The binder covered a largely hydrophobic patch on IQ motif containing GTPase activating protein 2, formed by the helix at the start of the target chain and a nearby loop with a tryptophan beside it. All structures and outcomes here were computed, and none was checked by experiment.

Target sequence: MGCFKGVVAVGYINEAIDEGNPLKTLETLLLPTANISDVDPAHAQHYQDVLYHAKSQKLGDSESVSKVLWLDEIQQAVDEANVDEDRAKQYGLFNLGSICEKHLGFISLA

Starting binder, a 70-residue minibinder: SLAARTFERRFMKIFIRIAKEYVSPSDRALLENVNEDDEDEAYRVLDSVVERMSMKTLARVVVRPLKAMR

Modelled complex:
């Protein structure tokens, strides 16, 4: 396809992750050429942490697929971070849920 | 965004230089003859060359410009 623009986006995202700069990483995830969906600016640090972890877990060497995250892997990490953030919000609301304790009898505790 | 365009130009230049080491002789000739000042042409050539690269080769080539840039 018009894939070199995507390669550039991959390169820029990976550079930002390696630098450890959450705001730069967020900016790169928002590049139109990256086509990453569901990027929430409030989660910049979480994206950086998950992306950096994903890169460090790749078992590439200099002659194989190295620590480069490709767009599908980047999207997967963003989705994972978003799910974790949603669970943290729900868990926090549940723990602060003295307001909603009367509903716990109708909603079985999971 | 000026930073993203600056990265893109520099990344492209280094990518072309590095990719020559890993591609077929015919693709190397394409890269040697590409006019980097004609961005539309350069992207068409790079798209075609990248489509012929294995993911293994592409990963190797992408890592090198990233190191060269910082």
């Amino acid at each position: 396809m018009g894939c070199f623009k995507g390669v550039v986006a991959v390169g820029y995202i990976n550079e930002a992750i390696d630098e450890g700069n959450p705001l730069k990483t967020l900016e790169t995830l928002l590049l139109p050429t990256a086509n990453i969906s569901d990027v929430d600016p409030a989660h910049a640090q979480h994206y950086q942490d998950v992306l950096y972890h994903a890169k460090s877990q790749k078992l590439g060497d200099s002659e194989s697929v190295s620590k480069v995250l490709w767009l599908d892997e980047i999207q997967q990490a963003v989705d994972e971070a978003n799910v974790d953030e949603d669970r943290a919000k729900q868990y926090g609301l549940f723990n602060l849920g003295s307001i909603c304790e009367k509903h716990l009898g109708f909603i079985s505790l999971a | 965004s000026l930073a993203a365009r600056t990265f893109e130009r520099r990344f492209m230049k280094i990518f072309i230089r590095i990719a020559k080491e890993y591609v077929s002789p015919s693709d190397r000739a394409l890269l040697e003859n590409v006019n980097e000042d004609d961005e539309d042409e350069a992207y068409r050539v790079l798209d075609s060359v990248v489509e012929r690269m294995s993911m293994k080769t592409l990963a190797r080539v992408v890592v090198r410009p990233l190191k060269a840039m910082r």

The binder's first helix lay along target F4, V7, V8, G11 and Y12. Its third helix met the target's N-terminus, where binder D47 hydrogen-bonded to the backbone of C3 and F4, and its fourth reached target V68 and W70. Every edit below was made in the binder.

In the R60→E mutant, predicted recognition of the target improved over the starting design. The arginine, in the fourth helix, had made no steady contact, whereas the glutamate rested against target V65. Either that contact or the charge reversal may have helped. This mutant became the incumbent.

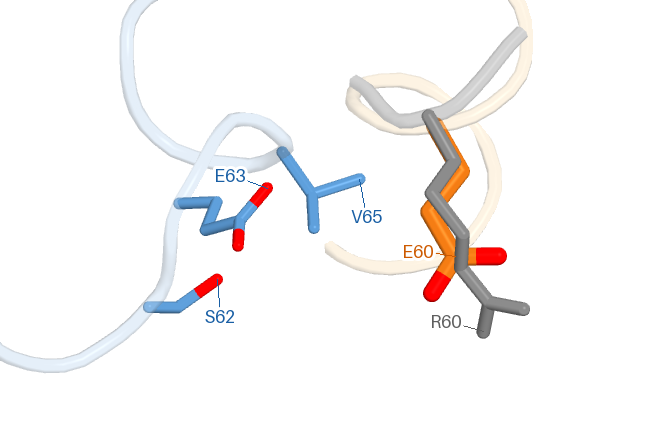
R60→E near target S62, E63 and V65, with the old side chain gray, the new one orange and target residues blue. In every panel, a dashed line is a polar contact in that particular model; the text counts only contacts that most of the models share.

With F7→Q/L46→F, binding dropped sharply, per the model. Binder F7 had spread across target V8, G11, Y12 and E15, and glutamine held none of them. Binder A4, E8 and F11 also lost packing, despite gains further along the chain. Since position 46 still touched target F4, the missing ring at 7 seemed the likelier cause.

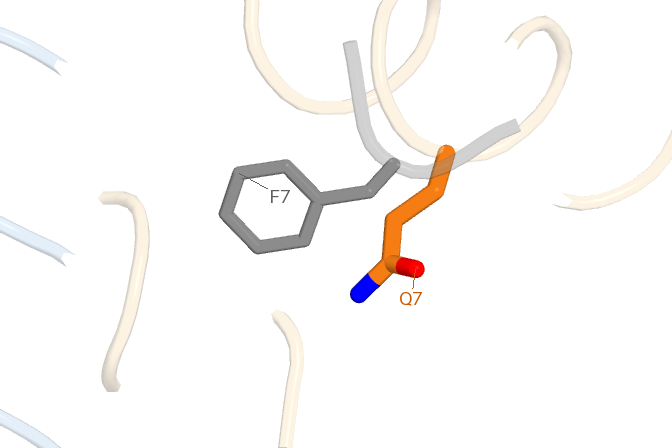
F7→Q, with the old binder laid onto the new pose and no target residue close enough to draw.

M12→R/A59→E strengthened predicted binding. Arginine kept the methionine's contact with target F4. At 59, alanine had only touched target W70, while glutamate also hydrogen-bonded to it and reached S66. Binder A4 gained a backbone hydrogen bond to target Y12, though E60 left target V65. The new polar contacts were a plausible explanation, but neither edit was tested alone. Both were carried forward.

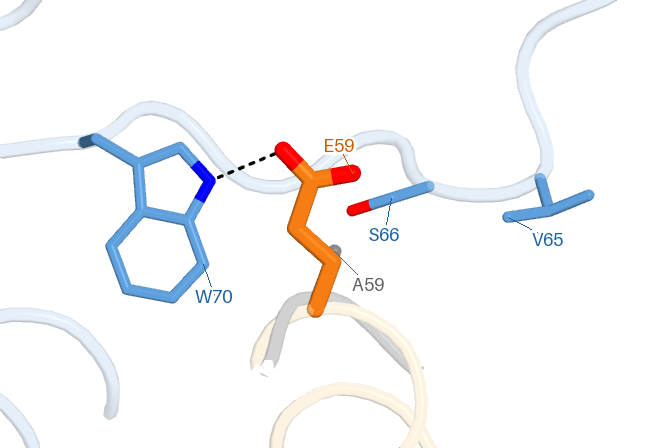
A59→E with target V65, S66 and W70.

The E59→W mutant was predicted to recognize the target less well than the incumbent. Tryptophan packed against target K58, V68 and W70 but gave up the S66 contact and the hydrogen bond to W70. This suggested that an acceptor suited the site better than added bulk.

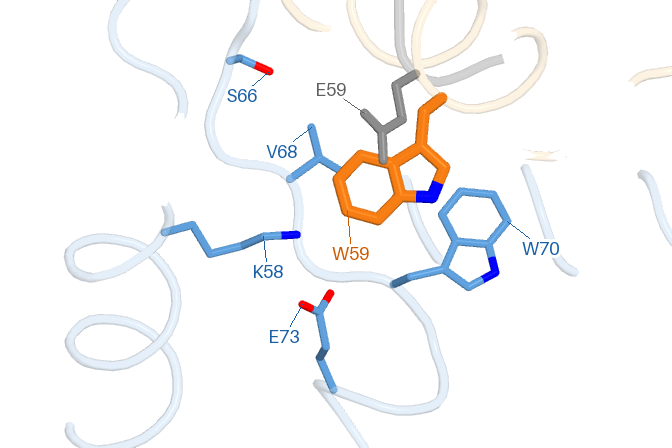
E59→W among target K58, S66, V68, W70 and E73.

R12→I/E59→P sent modelled binding down steeply. Isoleucine still touched target F4, and proline touched W70 without a hydrogen bond. Binder A4, F7 and L58 all lost packing on the target helix. Proline lacks a backbone NH and may have distorted the fourth helix, although isoleucine could have contributed.

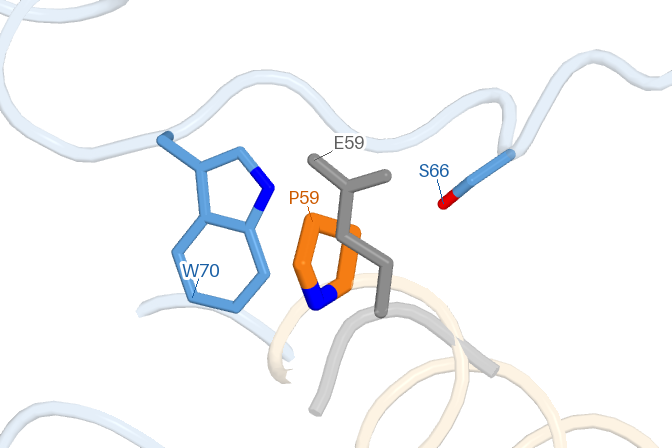
E59→P beside target S66 and W70.

F7→L/E59→P greatly weakened predicted binding. Leucine, though hydrophobic, held none of the phenylalanine's contacts, and binder A4 came away from target Y12. Proline met target V68 and W70 with no hydrogen bond. It clouded the comparison, but both replacements at 7 suggested that a broad, flat ring was needed to reach the shallow surface over target G11.

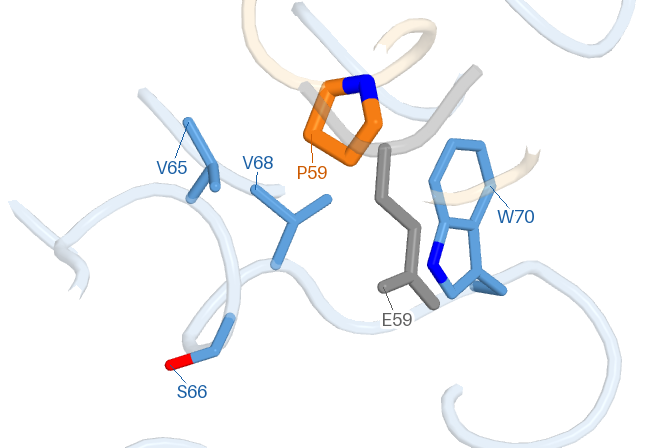
E59→P with target V65, S66, V68 and W70.

For F11→L/E59→K, computed recognition was far poorer than the incumbent's. Binder F11 had bridged target F4, V7 and V8, while leucine reached only V8. Lysine stayed against target W70 but could not accept its hydrogen bond. Either loss could have mattered, and a new hydrogen bond from binder E8 to target Y12 did not compensate.

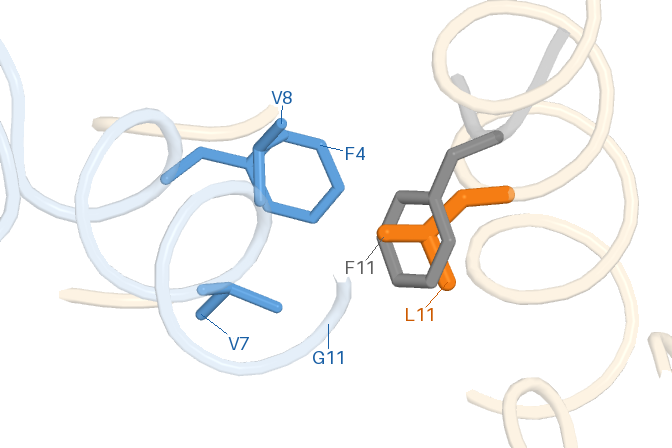
F11→L facing target F4, V7, V8 and G11.

Under L46→A/E59→M, binding fell a long way in the model. Alanine still touched target F4, but neighboring binder D47 lost its packing on target C3. Methionine, similar in length to glutamate, kept only nonpolar contact with target W70. That again pointed to the carboxylate, though the smaller residue at 46 may have shared the blame.

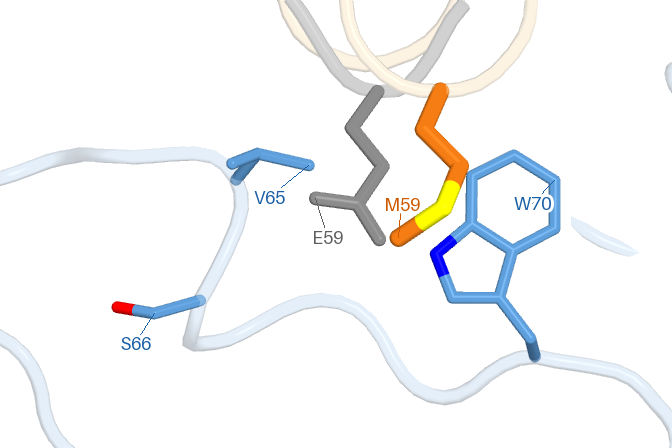
E59→M near target V65, S66 and W70.

E8→M/L46→E left predicted binding much weaker. The complex could not be placed reliably, so there were no new contacts to interpret. Binder E8 had rested on target V8, and L46 on target F4. Pressing a charge against that phenyl ring was a likely cost.

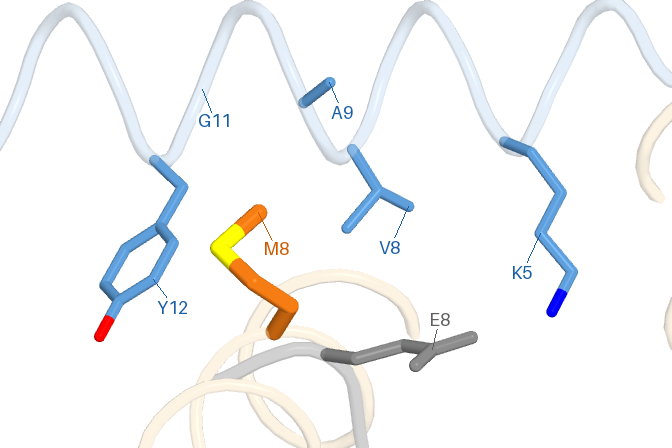
E8→M, laid onto the earlier design's pose, with target K5, V8, A9, G11 and Y12.

The L46→E/D47→N mutant also had far poorer predicted recognition, and no trustworthy binding arrangement. Binder D47 had accepted hydrogen bonds from the backbone at the start of the target helix, where a negative charge is generally favorable. Asparagine removed that charge, but the glutamate at 46, shared with the previous mutant, might have been enough by itself.

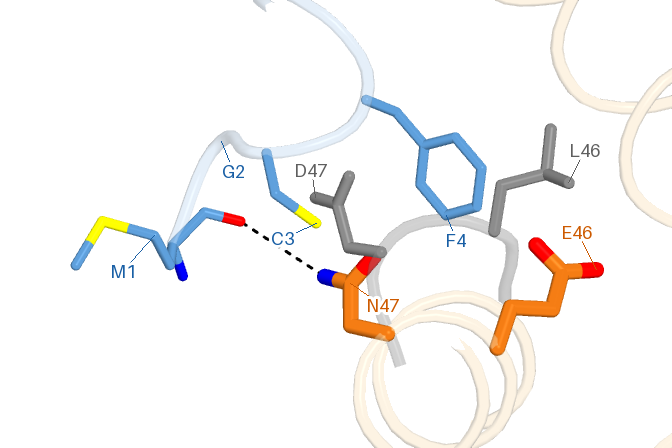
L46→E/D47→N beside target M1, G2, C3 and F4.

With S1→D/R17→P, modelled binding dropped. Neither position had steady target contact before or after. Binder E51 gained target C3, but A4 lost its hydrogen bond to target Y12 and R70 left target D18. A proline within the first helix may have disturbed the interface indirectly.

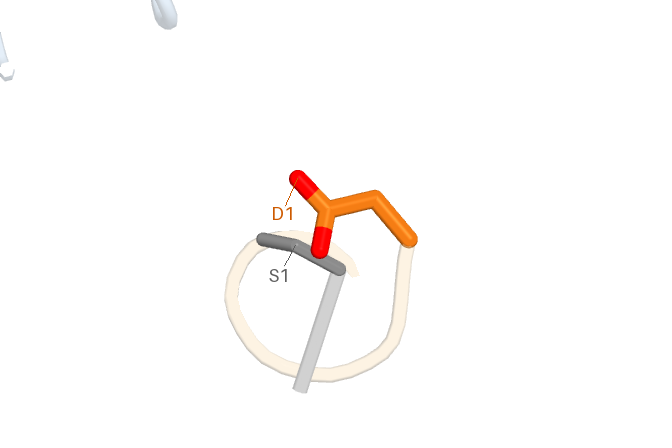
S1→D, with no target residue near enough to draw.

V49→I/E60→K weakened predicted binding. These positions also stayed clear of the target, while binder A4 again lost its hydrogen bond and E51 again met target C3. The contacts explained little. Together with R60→E, the result hinted that negative charge at 60 was preferable to positive.

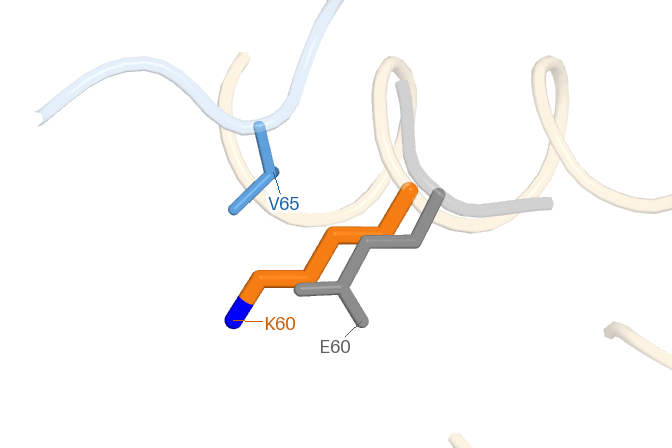
E60→K near target V65.

In the R52→K/P65→N mutant, predicted recognition improved over the incumbent. Neither site held the target in either form, and binder R70 lost target D18. In this model, binder E59 formed a salt bridge with target K67 and a hydrogen bond to the V68 backbone. Removing proline may have let the fourth helix settle, but the edits were not separated. The pair was carried forward.

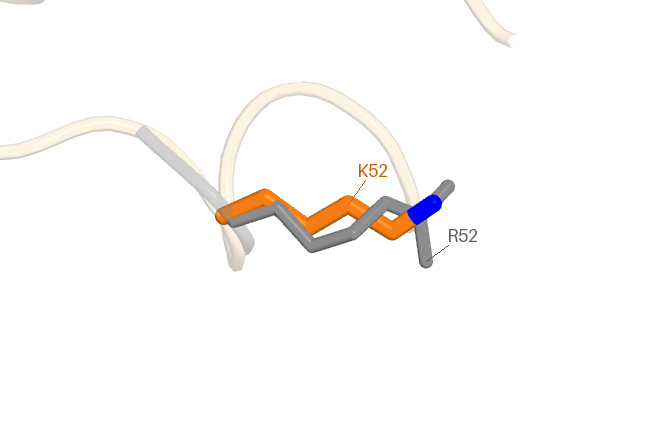
R52→K, with no target residue within drawing range.

With A4→D/E59→D, binding held about steady, per the model. Aspartate at 4 still packed on and hydrogen-bonded to target Y12. At 59, the shorter acid traded the salt bridge with target K67 for hydrogen bonds to S66, W70 and the K67 backbone, while keeping the bond to V68. The incumbent was retained.

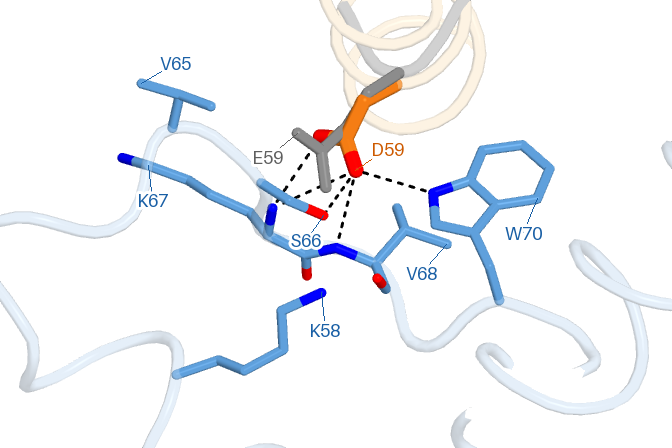
E59→D with target K58, V65, S66, K67, V68 and W70.

F11→Y/L46→A left predicted binding roughly as it was. Tyrosine kept target F4 and V8 but lost V7. Alanine still touched target F4, and binder V50 and E51 picked up target F4 and C3. Alanine at 46 was therefore tolerable in this setting, which cast more suspicion on E59→M in the earlier pairing. Neither edit was kept.

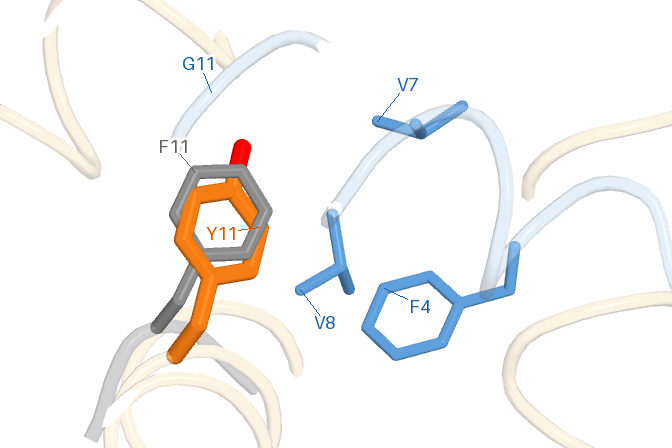
F11→Y facing target F4, V7, V8 and G11.

In the E59→D mutant, computed recognition was about equal to the incumbent's. Aspartate made the same hydrogen bonds to target S66 through V68 and W70 as it had alongside A4→D. Either acid evidently suited this site, and A4→D appeared to have been neutral. The incumbent stayed.

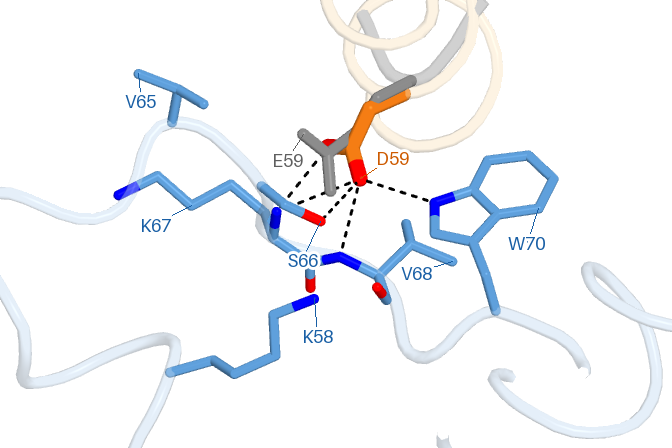
E59→D alone, among target K58, V65, S66, K67, V68 and W70.

The best design overall carried M12→R/R52→K/A59→E/R60→E/P65→N. It was predicted to bind far better than the starting design, with a confidently modelled interface.

Final binder: SLAARTFERRFRKIFIRIAKEYVSPSDRALLENVNEDDEDEAYRVLDSVVEKMSMKTLEEVVVRNLKAMR

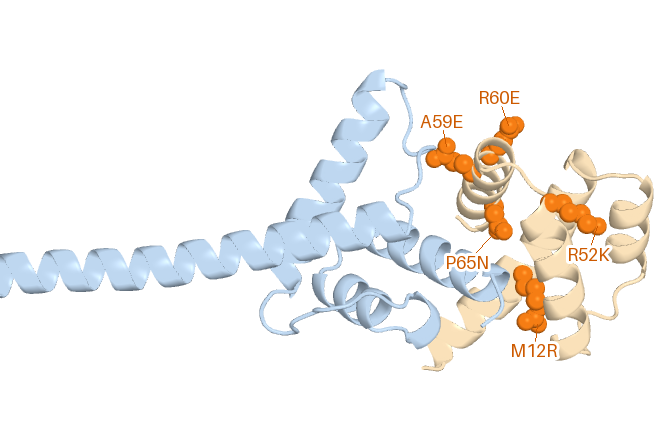
The whole final complex, with the target pale blue, the binder pale orange and side chains that differ from the start as orange spheres.

The predictions favored aromatic cover for the target's first helix: phenylalanine at binder 7 over target V8, G11 and Y12, and phenylalanine or possibly tyrosine at binder 11 against target F4 and V8. Target F4 was further enclosed by binder R12, F15, Y43 and a nonpolar residue at 46, with D47 capping the helix backbone. On the other side, binder M55, L58 and V62 packed on target W70, and the models favored glutamate or aspartate at binder 59 to engage the adjacent loop. Glutamate at 60 also did well, without lasting contact.

The models argued against non-aromatic residues at binder 7 or 11, a charge at 46, lysine or nonpolar replacements for the acid at 59, positive charge at 60, and proline within the contacting helices. Most of those warnings came from paired edits, and the best isolated evidence was for keeping an acid at 59.